# A nanobody against a response regulator domain

The target is a response regulatory domain-containing protein from Alphaproteobacteria. The site considered here spans a helix near its C-terminus, neighboring strands and loops, and both ends of the chain.

Target sequence: MNDLTQTRLLAGRAILVVEDQYVIAEELAQLLLQLGAQVIGPFARVDIDLAAQPRPDAALLDIHLRGRPVFALADRLRAEGVPLLFLTGYDASVLPPAYRDLPWLSKPVDARQLATALAGLLGAGEAG

Starting nanobody: EVQLVESGGGLVQAGGSLRLSCVASGITISNRFMAWYRQPPGNERDWVATIWGGRTKYADSVKGRFTVSRDNAKNTLYLQMNSLEPEDTATYYCWDINNNIWGQGTLVTVSS

Modelled complex:
Amino acid sequence: MNDLTQTRLLAGRAILVVEDQYVIAEELAQLLLQLGAQVIGPFARVDIDLAAQPRPDAALLDIHLRGRPVFALADRLRAEGVPLLFLTGYDASVLPPAYRDLPWLSKPVDARQLATALAGLLGAGEAG
Amino acid sequence: EVQLVESGGGLVQAGGSLRLSCVASGITISNRFMAWYRQPPGNERDWVATIWGGRTKYADSVKGRFTVSRDNAKNTLYLQMNSLEPEDTATYYCWDINNNIWGQGTLVTVSS
Repeated sequence: MNDLTQTRLLAGRAILVVEDQYVIAEELAQLLLQLGAQVIGPFARVDIDLAAQPRPDAALLDIHLRGRPVFALADRLRAEGVPLLFLTGYDASVLPPAYRDLPWLSKPVDARQLATALAGLLGAGEAG
Repeated sequence: EVQLVESGGGLVQAGGSLRLSCVASGITISNRFMAWYRQPPGNERDWVATIWGGRTKYADSVKGRFTVSRDNAKNTLYLQMNSLEPEDTATYYCWDINNNIWGQGTLVTVSS
């Protein structure tokens, strides 16, 4: 009867993080670890050997990475059934049309926002 | 600008029911990550339910008693609360998770 272990909302889950801003990436990783997640990354670039990683249960993807666009990686992850959560410094209207219906969060992201969004995404298969 | 306005709170006896409404303006809720949170007196905000598209997830403490839904034509998010208990007493908040925008809350008091 220890509902306080609810702080381990993501226990047993592996979350991929792709974010090139060091402070934000570190902050996200710490929040995920506090929620009990295994963190894959954070990676600053999209050149990721996914076969060398544990399979992600979800991915946090910064839309505005310097260099290469994140969308080729996003397409690969979607094809494997990995839920995506995009991070953007702008409102949703700047997302490409193919991604406008996918979930996103505006940076800066706080702990409650992140926890609630990921809990929803990881539970989404129940209803749908 | 994005605005969320909750209503429907009030005093209800244990075992009773209430339906909360959250009317949104400045966004279209059909594609939004939306949630209900509650803040019991003197405590921190607790997650209640999340809705994304046609998908829902509930806190264990409210599963089977609470149902979140939305009416896209009215741009309104609902929380149907049944079998209310005194521990459900709280200010209930609607939350646009995408933009981190909260409503002002509506108070629910469940008397024993």

All structures here are computed, so every effect on binding is a prediction rather than a measurement. Residues are numbered sequentially along each chain, not by an antibody scheme. Each round mutates the parent, meaning the best binder so far, and is compared with it. The first parent has no reliably modeled position on the target.

## The binder's CDR2 and CDR3 loops

Round 1. Should I97Y, in CDR3, be avoided?

Result: Yes, predicted binding drops. Neither the isoleucine nor the larger tyrosine version docks convincingly, so contacts cannot explain the loss. The parent keeps Ile97.

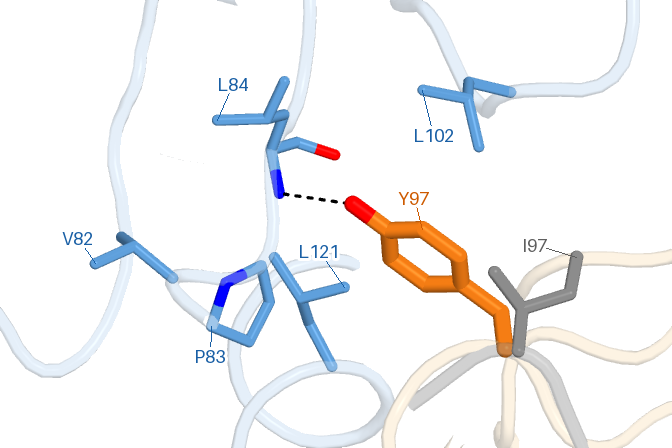
I97Y near target Pro83, Leu84 and Leu102, with the old binder laid onto the new pose, the old side chain gray, the new one orange and target residues blue. Only one of the repeated predictions is pictured each time, with dashes for its possible hydrogen bonds; the description keeps to bonds found in a majority of the models.

Round 2. Does G54E, in CDR2, make this nanobody a better binder?

Result: No, it is predicted to be about the same. Adding an acidic side chain leaves the docking just as uncertain, and Gly54 stays.

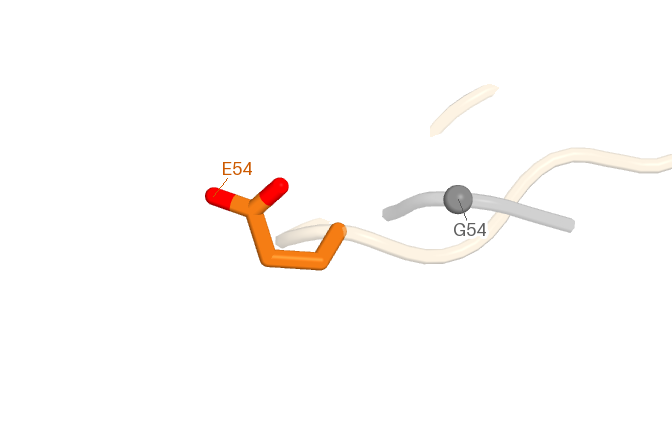
G54E, with no target residue close enough to be drawn.

Round 3. Will the target be bound less tightly after K57V, in CDR2?

Result: No, it is predicted to be bound far more tightly. A credible complex now appears, with binder Val57 resting against target Gly120 and Gly123. Glycines leave the backbone exposed, a surface that probably suits a compact, nonpolar side chain better than a long, charged lysine. This mutant becomes the parent.

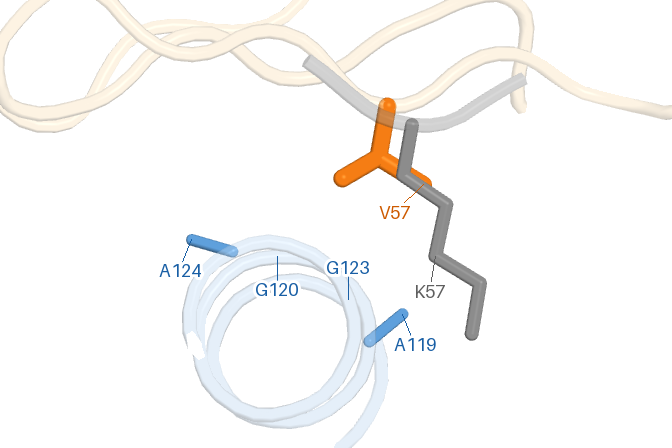
K57V beside target Ala119, Gly120, Gly123 and Ala124.

Round 4. Were the binder to carry W95N, in CDR3, how would it fare against the parent?

Result: Likely far worse. Binder Trp95 lies against Arg112, Gln113 and Thr116 on the target helix, and with asparagine the model no longer settles on a placement. The broad ring seems to provide an anchor that a small amide cannot, so it stays.

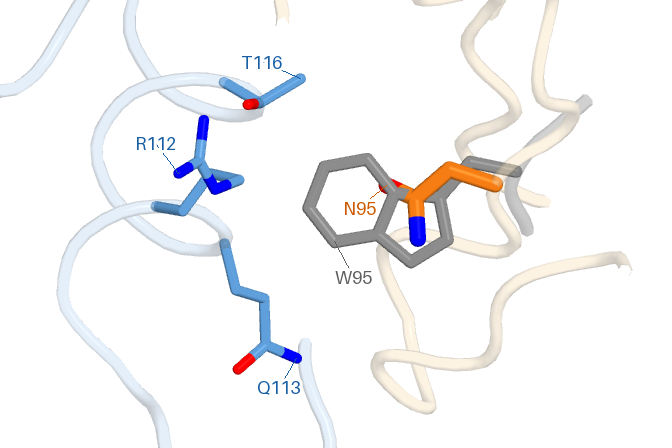
W95N beside target Arg112, Gln113 and Thr116.

Round 5. Should V57R, in CDR2, be avoided?

Result: Yes, predicted binding drops sharply. The fit against target Gly120 and Gly123 gives way to uncertain docking. Arginine echoes the original lysine, suggesting that long, positive side chains are ill suited here. Val57 is kept.

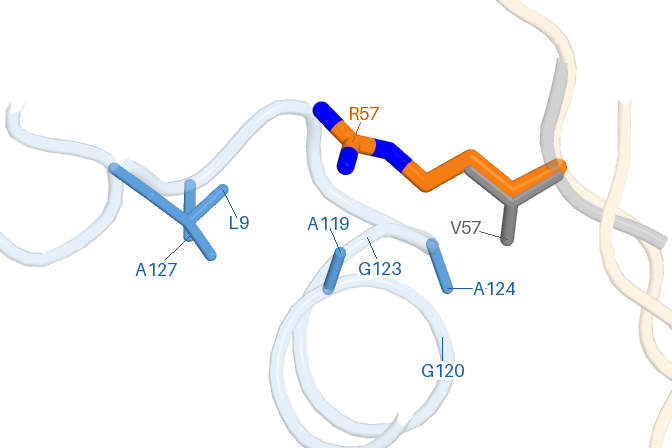
V57R near target Ala119, Gly120, Gly123 and Ala124.

## Along the target's strand and helix

Round 6. Does R32L, in CDR1, make this nanobody a better binder?

Result: No, the prediction is essentially unchanged. Both arginine and leucine only graze target Trp104, which may be why removing the charge matters little. The parent retains Arg32.

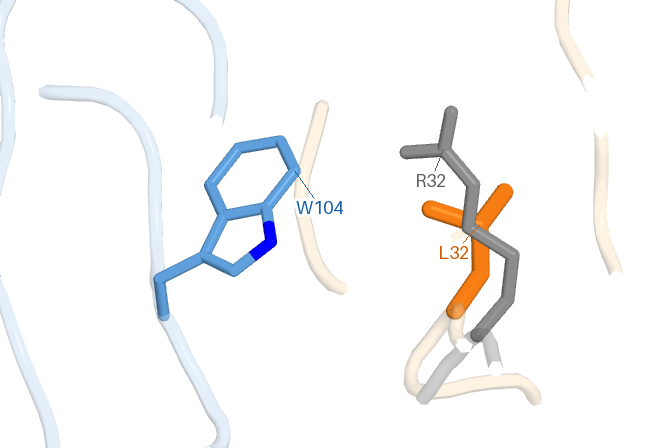
R32L beside target Trp104.

Round 7. Will the target be bound less tightly after N100K, in CDR3?

Result: No, about equally tightly in the model. Binder Asn100 hydrogen-bonds to target Asp110, whereas lysine bonds to the backbone of Pro108; both touch Gln113. Binder Trp47 also picks up contact with target Ala119. The exchange of polar partners looks roughly even, and Asn100 stays.

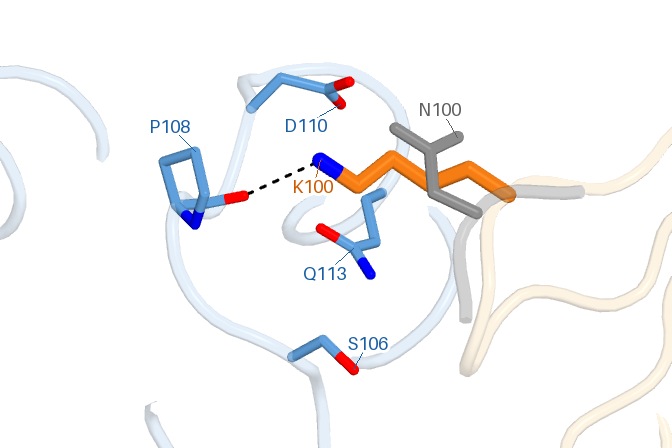
N100K among target Ser106, Pro108, Asp110 and Gln113.

Round 8. Were the binder to carry V57I, in CDR2, how would it fare against the parent?

Result: Likely on par. Isoleucine meets target Ala119 and Gly120, where valine meets Gly120 and Gly123. Either branched, nonpolar side chain appears able to cover this patch, and the parent keeps valine.

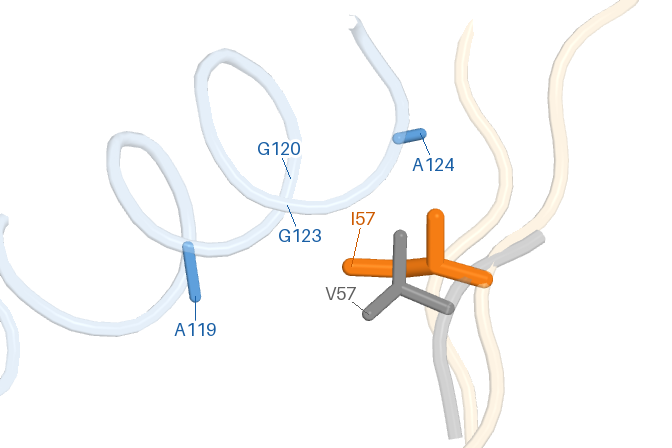
V57I beside target Ala119, Gly120 and Gly123.

Round 9. Should W95D, in CDR3, be avoided?

Result: Yes, predicted binding falls. Aspartate forms a salt bridge with target Arg112, and binder Asn100 gains a hydrogen bond to that arginine. However, the ring's packing along the helix is gone, binder Asp46 and Trp47 lose interactions with target Asn2, and binder Arg55 leaves target Ala124. The charge pair may explain why aspartate costs less than asparagine, but it does not appear to replace the ring. Trp95 stays.

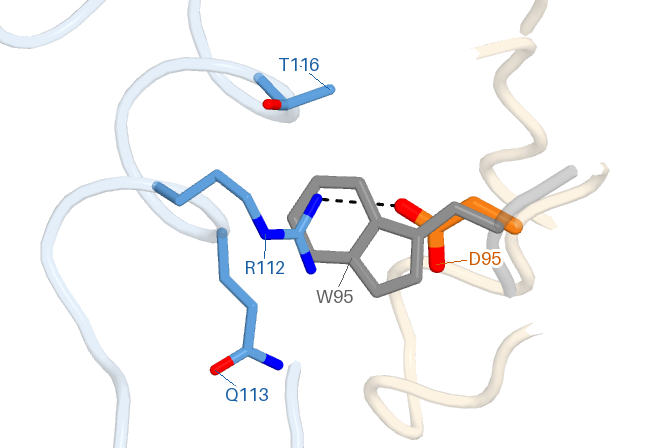
W95D beside target Arg112, Gln113 and Thr116.

## The strand edge and neighboring surfaces

Round 10. Do G53R in CDR2 and N98S in CDR3 together make this nanobody a better binder?

Result: Yes, a far better one by prediction. Binder Gly53 has no lasting contact, but Arg53 lies against target Asp101, forming a salt bridge and a hydrogen bond to its backbone. Like the asparagine it replaces, binder Ser98 touches target Trp104, bonds to its backbone and pairs backbone to backbone with Ser106, though a further bond to Ser106 disappears.

Elsewhere, binder Thr50 gains a hydrogen bond to the target's Thr116 backbone, binder Trp47 meets target Ala119, and binder Trp52 trades target Leu121 for Asp101. The new charge pair is a plausible contributor, but neither mutation is tested alone. Both enter the parent.

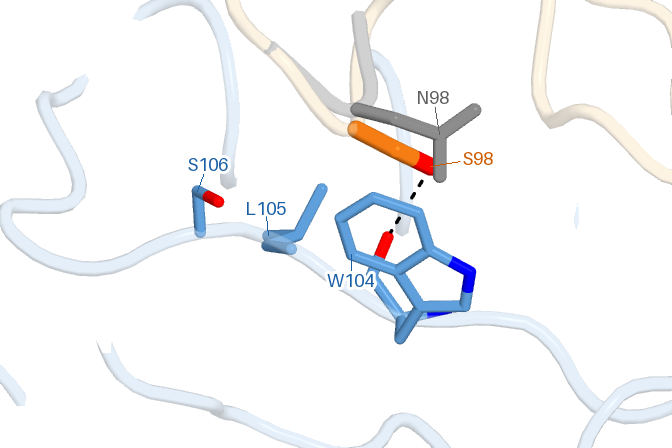
N98S beside target Trp104, Leu105 and Ser106.

Round 11. Will the target be bound less tightly after N31G in CDR1 and S98T in CDR3?

Result: Yes, far less tightly in the model. Binder position 31 has no persistent contact either way, and Thr98 preserves serine's interactions, so local contacts do not explain the loss. Farther off, binder Thr50 loses its bond to target Thr116, and Trp52 leaves target Asp101. Binder Arg55 exchanges target Ala124 for a bond to the Leu121 backbone, and binder Ala59 reaches target Asn2. Glycine's flexibility or threonine's branching could be shifting the loops. Neither mutation is kept.

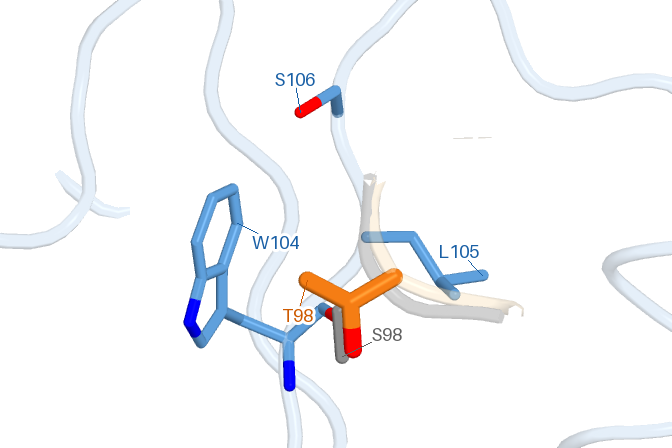
S98T beside target Trp104, Leu105 and Ser106.

Round 12. Were the binder to carry T50V in CDR2 and N100V in CDR3, how would it fare against the parent?

Result: Likely far worse. Val50 still touches target Gly120 but lacks the hydroxyl that bonds to the Thr116 backbone. Val100 touches target Gln113, as asparagine does. Binder Trp47 also loses its hydrogen bonds with target Asn2, and binder Arg53 its packing against target Asp101. The missing hydroxyl is a reasonable suspect, though the effects cannot be separated. Both mutations are dropped.

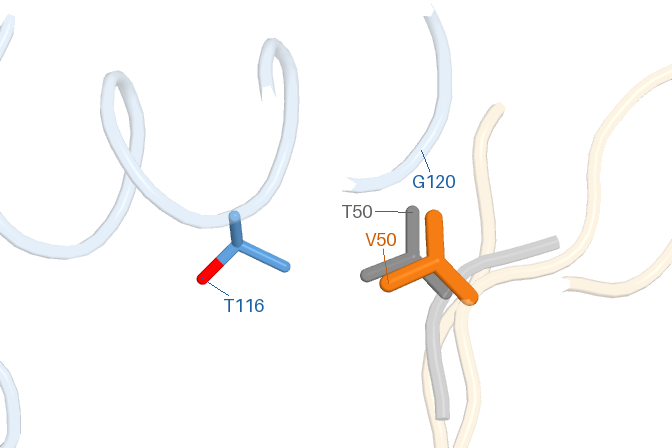
T50V beside target Thr116 and Gly120.

Round 13. Should S98L, in CDR3, be avoided?

Result: Yes, predicted binding drops steeply. Leucine abandons the hydrogen bonds to target Trp104 and Ser106, instead touching Pro103 and Leu105 and bonding through its backbone to Gln113. Binder Phe33 gains target Gly120, but binder Trp47 comes away from target Asn2. A bulky, nonpolar side chain seems to disrupt the pairing along the strand. Ser98 stays.

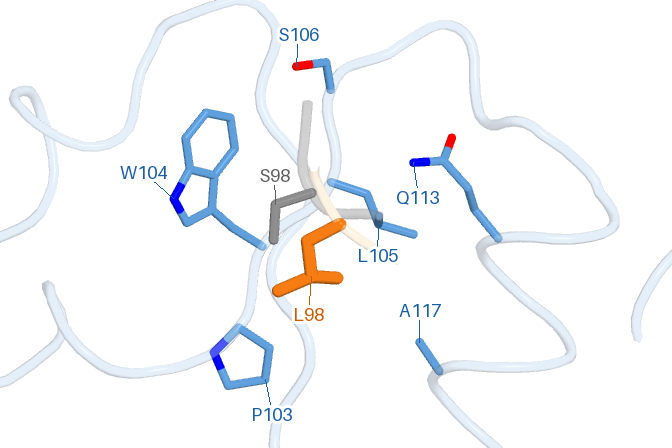
S98L among target Pro103, Trp104, Leu105, Ser106 and Gln113.

## The target's tail and the surface around Trp104

Round 14. Does Y58W, in CDR2, make this nanobody a better binder?

Result: Yes, it is predicted to. Binder Tyr58 makes no stable contact, whereas tryptophan lies against Glu126 in the target's tail and hydrogen-bonds to it. Binder Gly54 now pairs with the backbone of target Gly128, and binder Arg55 gives up target Ala124 for bonds to the Gly120 and Gly123 backbones. The larger ring may help hold the tail along CDR2. This mutant becomes the parent.

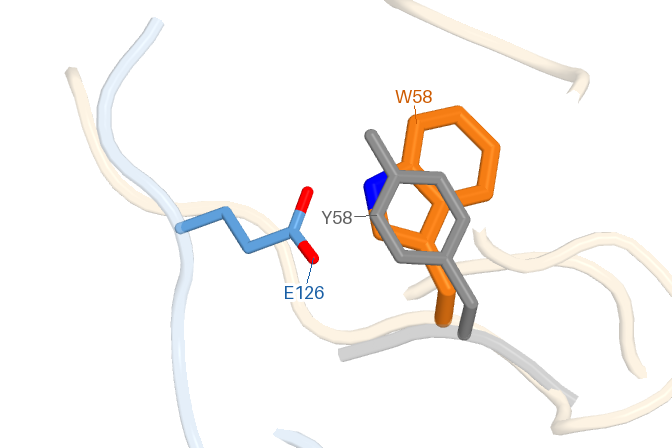
Y58W beside target Glu126.

Round 15. Will the target be bound less tightly after F33M, in CDR1?

Result: No, about equally tightly by prediction. Binder Phe33 sits against target Leu85, Pro103 and Ala117, and methionine keeps Pro103 and Ala117. Nonpolar bulk seems to matter more here than an aromatic ring. The parent retains Phe33.

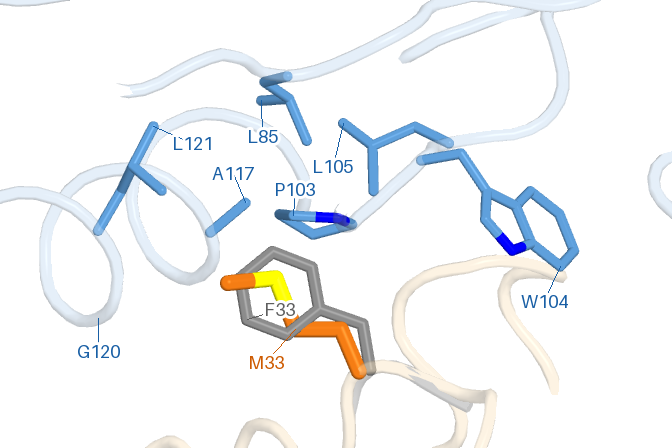
F33M among target Leu85, Pro103 and Ala117.

Round 16. Were the binder to carry N99R, in CDR3, how would it fare against the parent?

Result: Likely on par. Binder Asn99 only brushes target Trp104 and Ser106. Arginine makes fuller contact with Trp104, while binder Phe33 loses target Leu85, and these changes may offset each other. Asn99 stays.

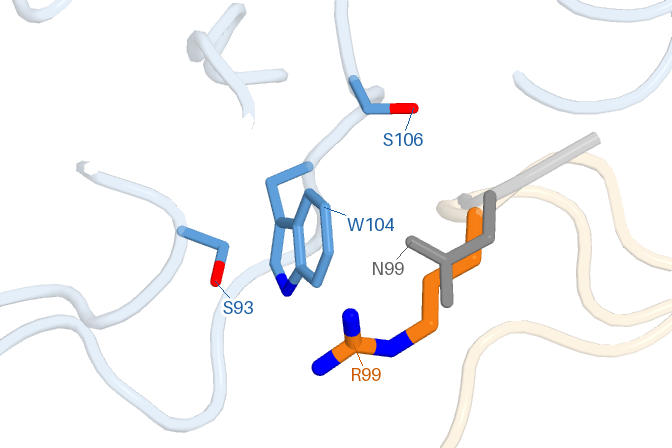
N99R near target Trp104 and Ser106.

Round 17. Should F33M in CDR1 combined with N99R in CDR3 be avoided?

Result: Not necessarily; the pair is predicted to be about neutral. Met33 loses target Leu85 but reaches Gly120 and Leu121 as well as Pro103 and Ala117, and Arg99 again lies against target Trp104. Meanwhile, binder Trp47 leaves target Ala119, and binder Arg55 loses its bonds to target Gly120 and Gly123. The contacts shift with no apparent net benefit, and the parent is unchanged.

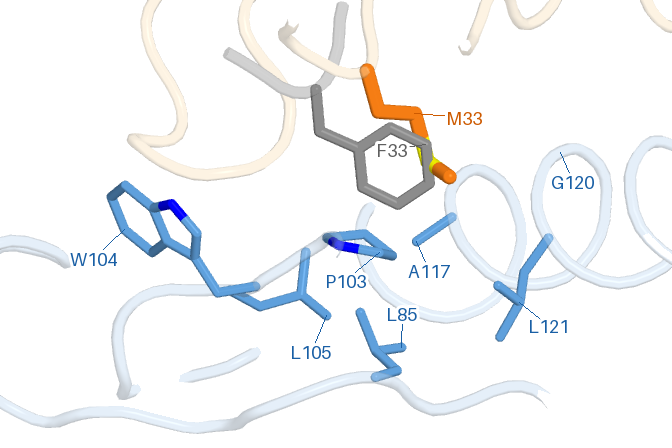
F33M among target Pro103, Ala117, Gly120 and Leu121.

## The interface as a whole

The best design comes from round 14 and carries G53R, K57V, Y58W and N98S. It has a confidently modeled interface and is predicted to bind far better than the starting nanobody.

Final nanobody: EVQLVESGGGLVQAGGSLRLSCVASGITISNRFMAWYRQPPGNERDWVATIWRGRTVWADSVKGRFTVSRDNAKNTLYLQMNSLEPEDTATYYCWDISNNIWGQGTLVTVSS

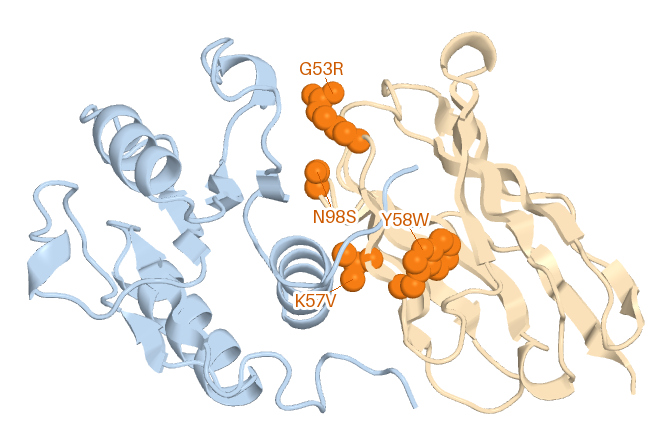
The whole final complex, with the target pale blue, the binder pale orange and side chains that differ from the start shown as orange spheres.

Along the target helix, the predictions favor a broad aromatic ring at binder position 95, against Arg112, Gln113 and Thr116, and valine or isoleucine at 57, over Gly120. At the strand, they favor a small polar residue at binder position 98, with serine bonding to target Trp104 and Ser106. For the tail, they favor tryptophan at binder position 58, beside target Glu126.

Binder Arg53 near target Asp101 and the Thr50 hydroxyl near target Thr116 look worth keeping, although each is changed only as part of a pair. Binder Trp47 against target Asn2 and Ile97 against target Leu105 and the helix also support the modeled interface. There is more latitude at binder position 33, which accepts phenylalanine or methionine, and at 32, 99 and 100, where the single mutations tried are about neutral.

The predictions argue against lysine or arginine at binder position 57, asparagine or aspartate at 95, leucine at 98, and the pairs N31G with S98T and T50V with N100V. Tyrosine at 97 is also disfavored, though only in a binder whose docking is uncertain.